Side-chain swaps in a nanobody designed against a HicA toxin

The target is a bacterial HicA family toxin from a type II toxin-antitoxin system: MTSVEKLFDRFLNCPSGLRYVEIERVLIYVGFQKILAKGSHVKFKHCNLKSDLIIPVHGNDCKSFYKIYVAKIVKKLMYEKSKK

The starting nanobody, numbered sequentially like the target: DVQLVESGGGLVQPGGSLRLSCAYSGSLGGDYIMDWYRQAPGKERELVAGILVLADSRADSTNYADSVKGRFTISRDSAKNTVYLQMNSLKPEDTAVYYCNAQVELDDDLYNYWGQGTQVTVSS

This is the structural model for those sequences.
Amino acid sequence: MTSVEKLFDRFLNCPSGLRYVEIERVLIYVGFQKILAKGSHVKFKHCNLKSDLIIPVHGNDCKSFYKIYVAKIVKKLMYEKSKK
Amino acid sequence: DVQLVESGGGLVQPGGSLRLSCAYSGSLGGDYIMDWYRQAPGKERELVAGILVLADSRADSTNYADSVKGRFTISRDSAKNTVYLQMNSLKPEDTAVYYCNAQVELDDDLYNYWGQGTQVTVSS
């Protein structure tokens, strides 16, 4: 597997084990576009989602329950793509 | 569509307490995060506390900013469609507009809602 495929596997199995920068790499890998937002939060847009995903970032990381929540969203996006 | 309305702000002396409410219309459904943010004049909006509610979990997860840990408590009452922020031992540096934010996953989509904010002023 490539390094990004290994990172994606880690994300799906244990999202809380990733640092924020690794979460960001996974989001870009699966088709999110990072939107520069003012303040302590970062927004990500995906063409298959109606609203932007918001991740609060502090000290170059985010709280683990955001990582868990983001993983649930990504899993559902990948399931919908596989049904095409 | 879901609407969020904050209430419970006001003027309080240092060491005092306030309880903020974030009332939402309808049912959030699915999995969601409800966050409280605050923004002081001239500063960036910052996360204060969050609660993660998963439909397949018995217990909610909570997180707090280091600056409020041990003083603030986030909780919910789904029967009243409300999330609360209990703020104890308030300090002048807690002065800000407080906003609630909901990120809701429902039917394979993501919905994001913000309230308009409530002012908290801590001053002697």

Every structure and binding outcome here is a computational prediction, not a measurement.

Step 1. The model suggests that Tyr111→Phe leaves affinity for the target about where it was. This CDR3 ring lies against the target's Lys50 with or without its hydroxyl, so the hydroxyl appears to add little. The starting design remains the baseline.

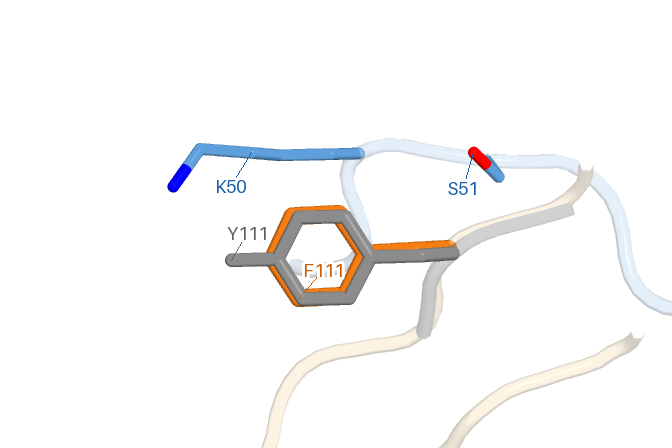
Tyr111→Phe beside target Lys50 and Ser51, with the old side chain gray, the new one orange and target residues blue. Throughout, dashed lines are the polar contacts of just the one model drawn; some don't hold up in repeat predictions, and the text doesn't count them.

Step 2. The short version for Asn112→Val: likely better binding. In CDR3, asparagine hydrogen-bonds to the backbone of target Asp52 and touches Ile54. Valine gives up those contacts, keeps the main-chain hydrogen bond to target Ser51 and nestles against that serine. A compact, β-branched side chain may suit this backbone-bonded stretch better than a flexible amide. Val112 joins the baseline.

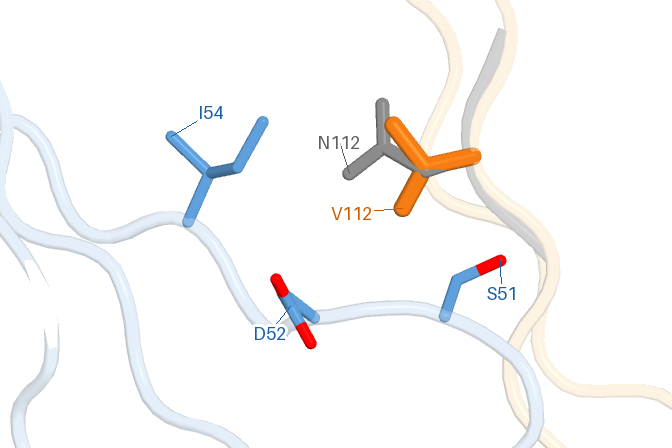
Asn112→Val with target Ser51, Asp52 and Ile54.

Step 3. Swap in Leu110→His and the nanobody is predicted to bind much like the baseline. Both CDR3 side chains sit among the target's Leu49, Ser51, Leu53 and Ile73. Histidine adds a hydrogen bond to the backbone of target Asp52, but a main-chain bond to Ser51 goes, so the changes may cancel. Leucine stays.

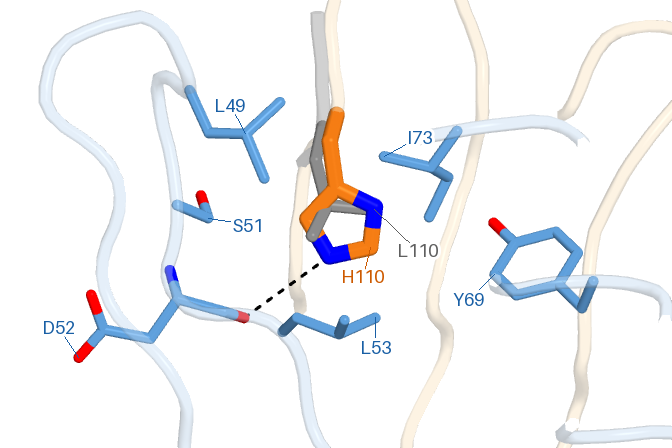
Leu110→His among target Leu49, Ser51, Asp52, Leu53, Tyr69 and Ile73.

Step 4. The model suggests that Tyr111→Leu makes little difference to affinity. Leucine rests against target Lys50 as the ring does, so this contact apparently needs no aromatic group. The baseline keeps tyrosine.

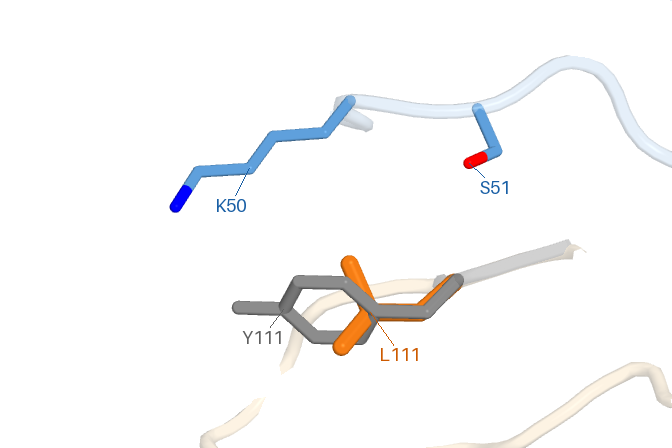
Tyr111→Leu near target Lys50 and Ser51.

Step 5. For Asp35→Lys, the short version is likely far worse binding. This CDR1 aspartate sits against target Tyr66 and hydrogen-bonds to it. With lysine, the model cannot place the nanobody reliably, so there are no new contacts to read. A long, positive side chain plausibly fits badly where a short acceptor meets the tyrosine. Asp35 stays.

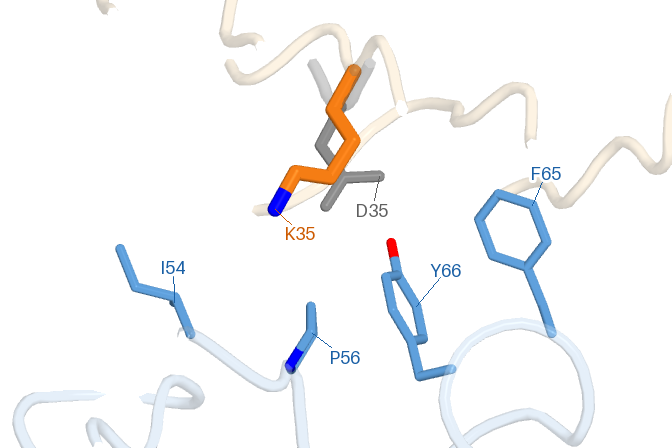
Asp35→Lys with target Ile54, Pro56, Phe65 and Tyr66.

Step 6. Swap in Asn101→Trp and the nanobody ends up a weaker binder in the prediction. The CDR3 asparagine only grazes target Ile54, whereas tryptophan spreads across His41, Ile54 and Pro56. Meanwhile, the binder's framework residues Glu44, Arg45 and Leu47 lose their contacts with target Gly39, Ser40 and Pro56. The indole may win its surface by displacing its neighbors, and it is not kept.

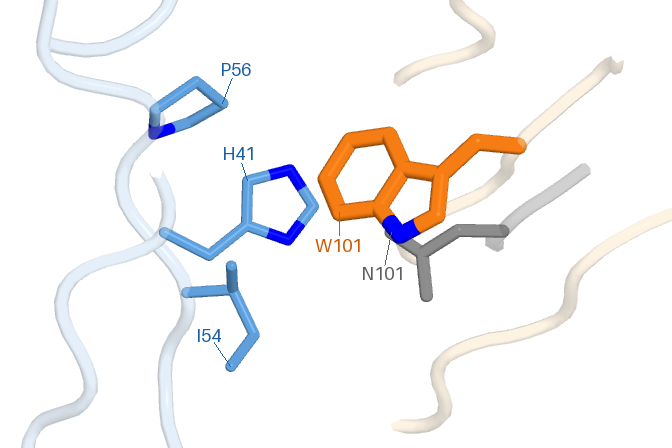
Asn101→Trp with target His41, Ile54 and Pro56.

Step 7. The model suggests that Leu52→Gly leaves affinity higher than before. The CDR2 leucine lies against Phe65 and Tyr69 on the target's helix, while glycine scarcely reaches Phe65. However, the binder's Leu54 now settles onto Phe65, Ile68 and Tyr69. Removing one side chain seems to let another fit the helix better, even though some framework contacts go. Gly52 enters the baseline.

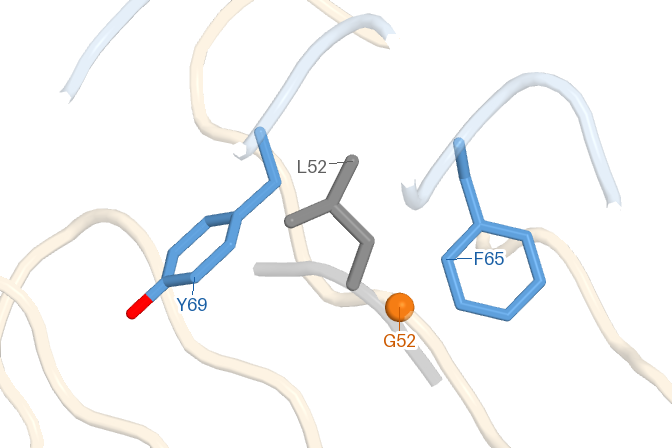
Leu52→Gly beside target Phe65 and Tyr69.

Step 8. The short version for Asp56→Tyr: likely no change. The CDR2 aspartate forms a salt bridge with target Lys72, and tyrosine finds no lasting contact. The binder's Glu105 picks up a bridge to the same lysine, which may compensate. The baseline is unchanged.

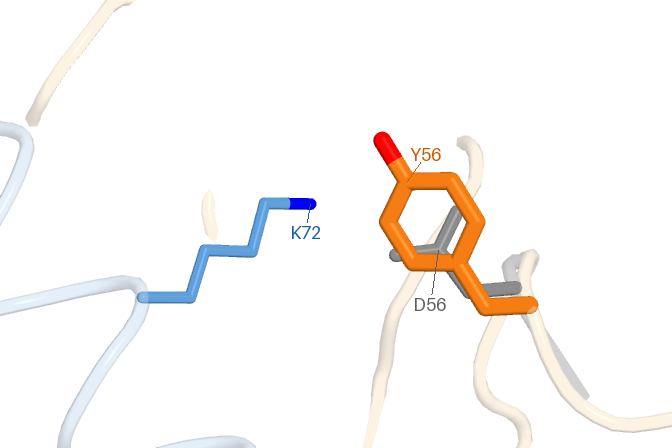
Asp56→Tyr near target Lys72.

Step 9. Swap in Tyr111→Trp and predicted binding matches the baseline. The larger ring still meets only Lys50 on the target, so the extra bulk finds nothing new to cover. Tyrosine is retained.

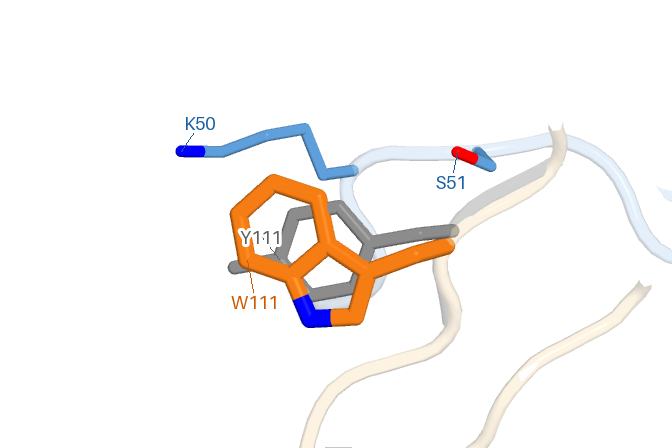
Tyr111→Trp near target Lys50 and Ser51.

Step 10. The model suggests that Asp109→Ser leaves affinity about where it was. Serine preserves this CDR3 position's hydrogen bond to the backbone of target Lys50 but no longer leans on Leu49 and Lys50. Neither that packing nor the negative charge seems essential. Asp109 stays.

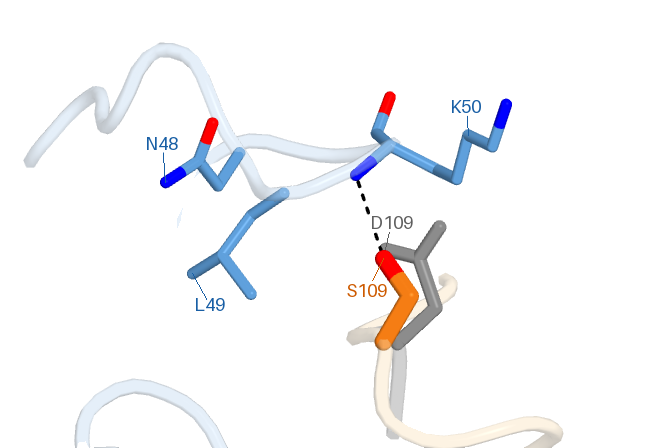
Asp109→Ser beside target Asn48, Leu49 and Lys50.

Step 11. For Ile33→Ala + Ile51→Leu, the short version is likely worse binding. Ile33 in CDR1 spans the target's Phe65, Tyr66 and Tyr69, and alanine falls short of Tyr69. In CDR2, Ile51 merely brushes Phe65, and leucine makes no consistent contact. The binder's Asp35, Leu54 and Asn63 also lose packing against these rings. Thinner coverage of the aromatic patch is a reasonable explanation, but the swaps cannot be separated. Both are dropped.

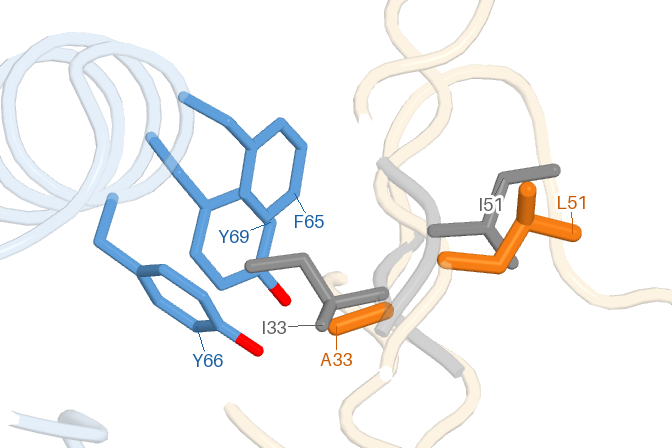
Ile33→Ala + Ile51→Leu with target Phe65, Tyr66 and Tyr69.

Step 12. Swap in Asp56→Asn + Leu110→His and the nanobody ends up a stronger binder in the model. Asn56 has no stable contact, and the binder's Glu105 again takes up the salt bridge to target Lys72. His110 loses leucine's contact with target Leu49 and its main-chain bonds to Ser51, but still fits against Ser51, Leu53, Tyr69 and Ile73. It also hydrogen-bonds to the Asp52 backbone and to Tyr69, the latter a bond absent in step 3. This comparison alone cannot divide the credit, and both swaps join the baseline.

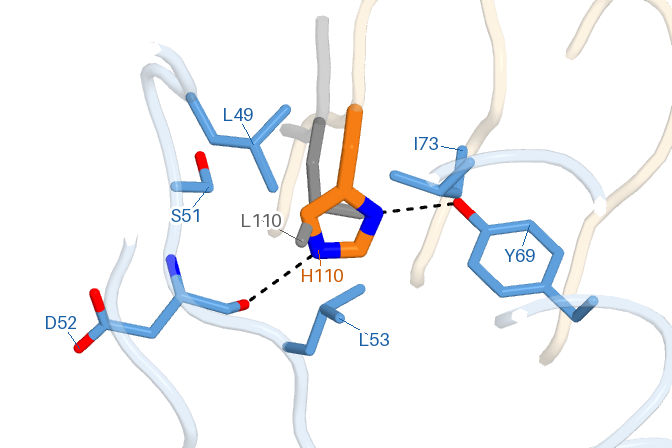
Leu110→His with target Leu49, Ser51, Asp52, Leu53, Tyr69 and Ile73.

Step 13. The model suggests that His110→Ile leaves affinity lower than before. Isoleucine contacts target Leu49, Ser51, Leu53 and Ile73 but cannot make histidine's hydrogen bonds to Asp52 and Tyr69. The backbones of the binder's Val104 and Glu105 also lose their bonds to Tyr69. Hydrophobic contact alone seems a poor substitute for this polar network, so His110 stays.

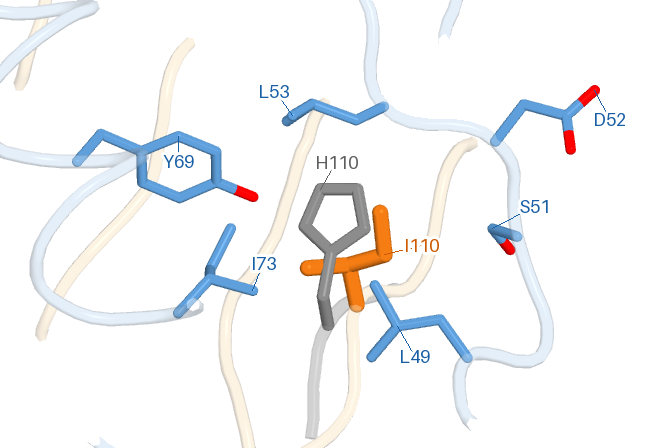
His110→Ile among target Leu49, Ser51, Asp52, Leu53, Tyr69 and Ile73.

Step 14. The short version for Ile33→Trp + Glu105→Ala: likely far worse binding. Trp33 reaches the same target rings as isoleucine, but the binder's Asp31, Asp35 and Asn63 lose packing against them. In CDR3, Ala105 holds on to target Tyr69 yet gives up glutamate's salt bridges to Lys72 and Lys76 and its contact with Ile73. Lost charge pairing, crowding by tryptophan or both could be responsible. Neither swap is kept.

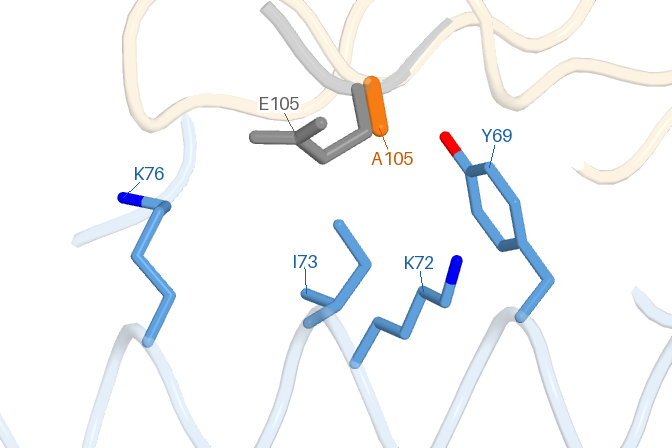
Glu105→Ala with target Tyr69, Lys72, Ile73 and Lys76.

Step 15. Swap in Asp31→Leu and the nanobody is expected to bind about as well as the baseline. Leucine preserves this CDR1 position's contacts with target Tyr69 and Lys72, but the salt bridge to Lys72 disappears, as does the one from the binder's Glu105. Bridges to this lysine therefore look dispensable, at least with a hydrophobic side chain against it. Asp31 remains.

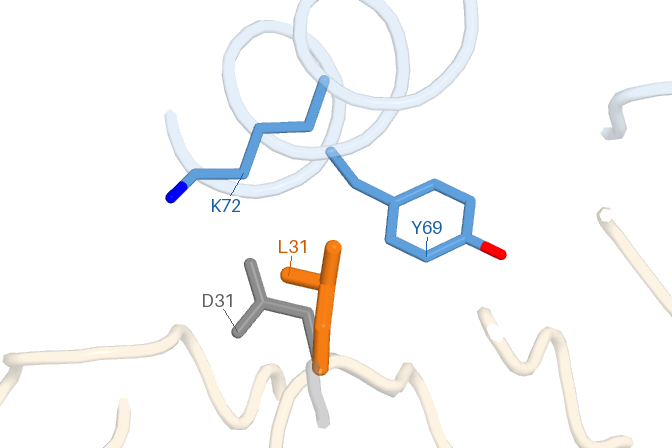
Asp31→Leu beside target Tyr69 and Lys72.

Step 16. The model suggests that His110→Leu lowers affinity. Leucine recovers target Leu49 and the main-chain bonds to Ser51, but loses Ile73 and the hydrogen bonds to Asp52 and Tyr69. Because Asn56 is still present, this reversal isolates a benefit from histidine in this background. Its lack of effect in step 3 suggests that the benefit depends on its surroundings, perhaps on reaching Tyr69. His110 is retained.

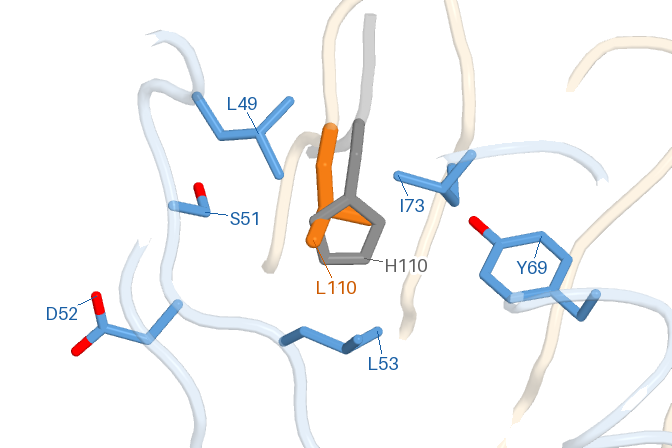
His110→Leu among target Leu49, Ser51, Asp52, Leu53, Tyr69 and Ile73.

Step 17. For Asp35→Ser + Gly52→Pro, the short version is likely worse binding. Serine only skims target Tyr66 and loses the hydrogen bond, while proline gains contact with target Phe65. The missing bond would fit the sensitivity seen in step 5, but proline also restricts the CDR2 backbone, so either swap may be responsible. The baseline keeps Asp35 and Gly52.

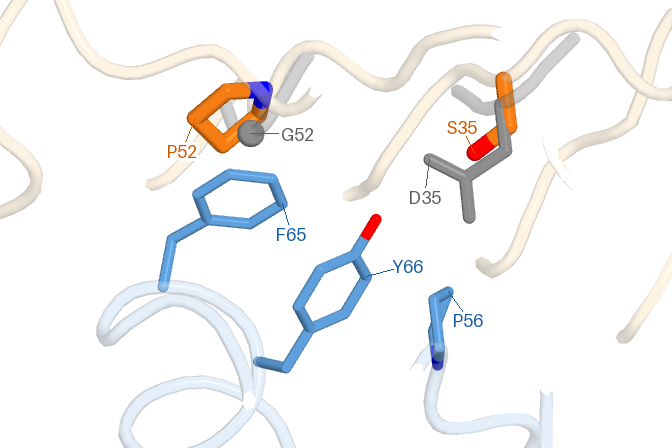
Asp35→Ser + Gly52→Pro with target Pro56, Phe65 and Tyr66.

Step 18. Swap in Asp31→Phe and computed binding stays level with the baseline. The ring lies against target Tyr69 and Lys72 and extends to Ile68, at the cost of the Lys72 salt bridge. As with leucine, nonpolar contact may roughly repay the lost charge pair. The swap is not carried forward.

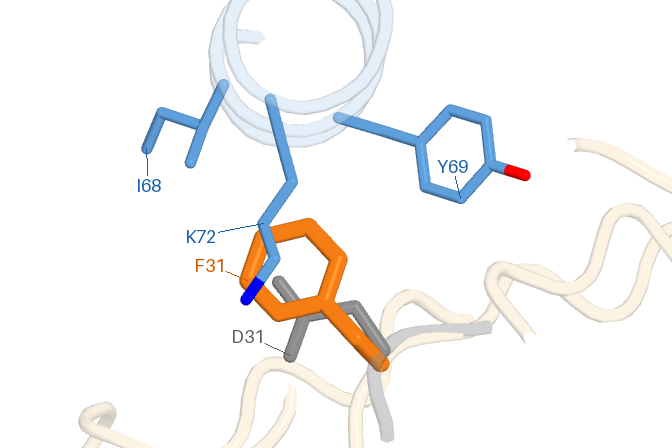
Asp31→Phe beside target Ile68, Tyr69 and Lys72.

Step 19. The model suggests that Tyr111→Gln leaves affinity essentially where it was. Glutamine lets go of target Lys50 and makes only glancing contact with Ser51, so even the lysine contact seems to count for little. Tyr111 stays.

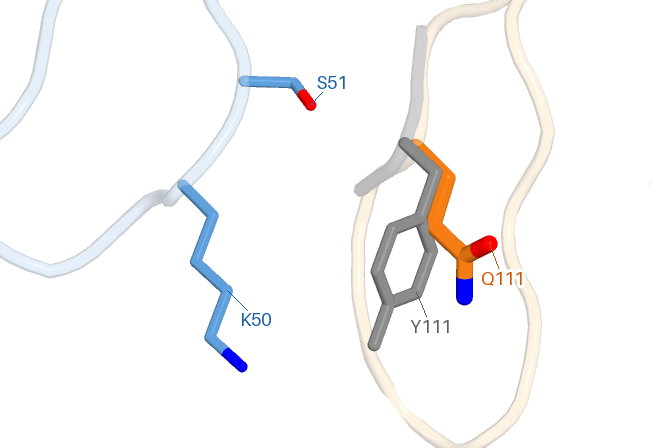
Tyr111→Gln near target Lys50 and Ser51.

The best design is the baseline reached in step 12, carrying Leu52→Gly + Asp56→Asn + Leu110→His + Asn112→Val. Its interface is modelled with confidence, and it is predicted to bind far better than the starting nanobody.

Its sequence is: DVQLVESGGGLVQPGGSLRLSCAYSGSLGGDYIMDWYRQAPGKERELVAGIGVLANSRADSTNYADSVKGRFTISRDSAKNTVYLQMNSLKPEDTAVYYCNAQVELDDDHYVYWGQGTQVTVSS

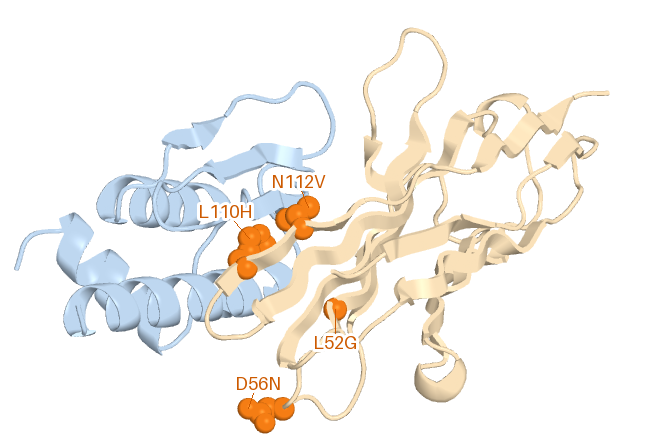
The whole final complex, with the target pale blue, the binder pale orange and side chains that differ from the start as orange spheres.

Against this target, the predictions favor a close but uncrowded fit over the helical Phe65, Tyr66 and Tyr69. On the binder, that means a medium-sized hydrophobic side chain such as Ile33, a short acceptor such as Asp35 facing Tyr66, and glycine at 52, which appears to make room for Leu54. Glu105 pairs with the target's Lys72 and Lys76 and looks worth keeping, although it is only ever removed alongside another swap.

Along the target's Ser51 to Ile54 stretch, the predictions favor a compact valine at binder position 112 and a histidine at 110 that both packs and hydrogen-bonds, linking the target's Asp52 backbone to Tyr69. Binder positions 31, 56, 109 and 111 tolerate the alternatives tried singly, with no predicted gain. The things to avoid are lysine at 35, a bulky ring at 101 and, once histidine's network is in place, a purely aliphatic residue at 110. The paired swaps also argue for caution over shrinking or enlarging Ile33, shortening Asp35 or stiffening position 52.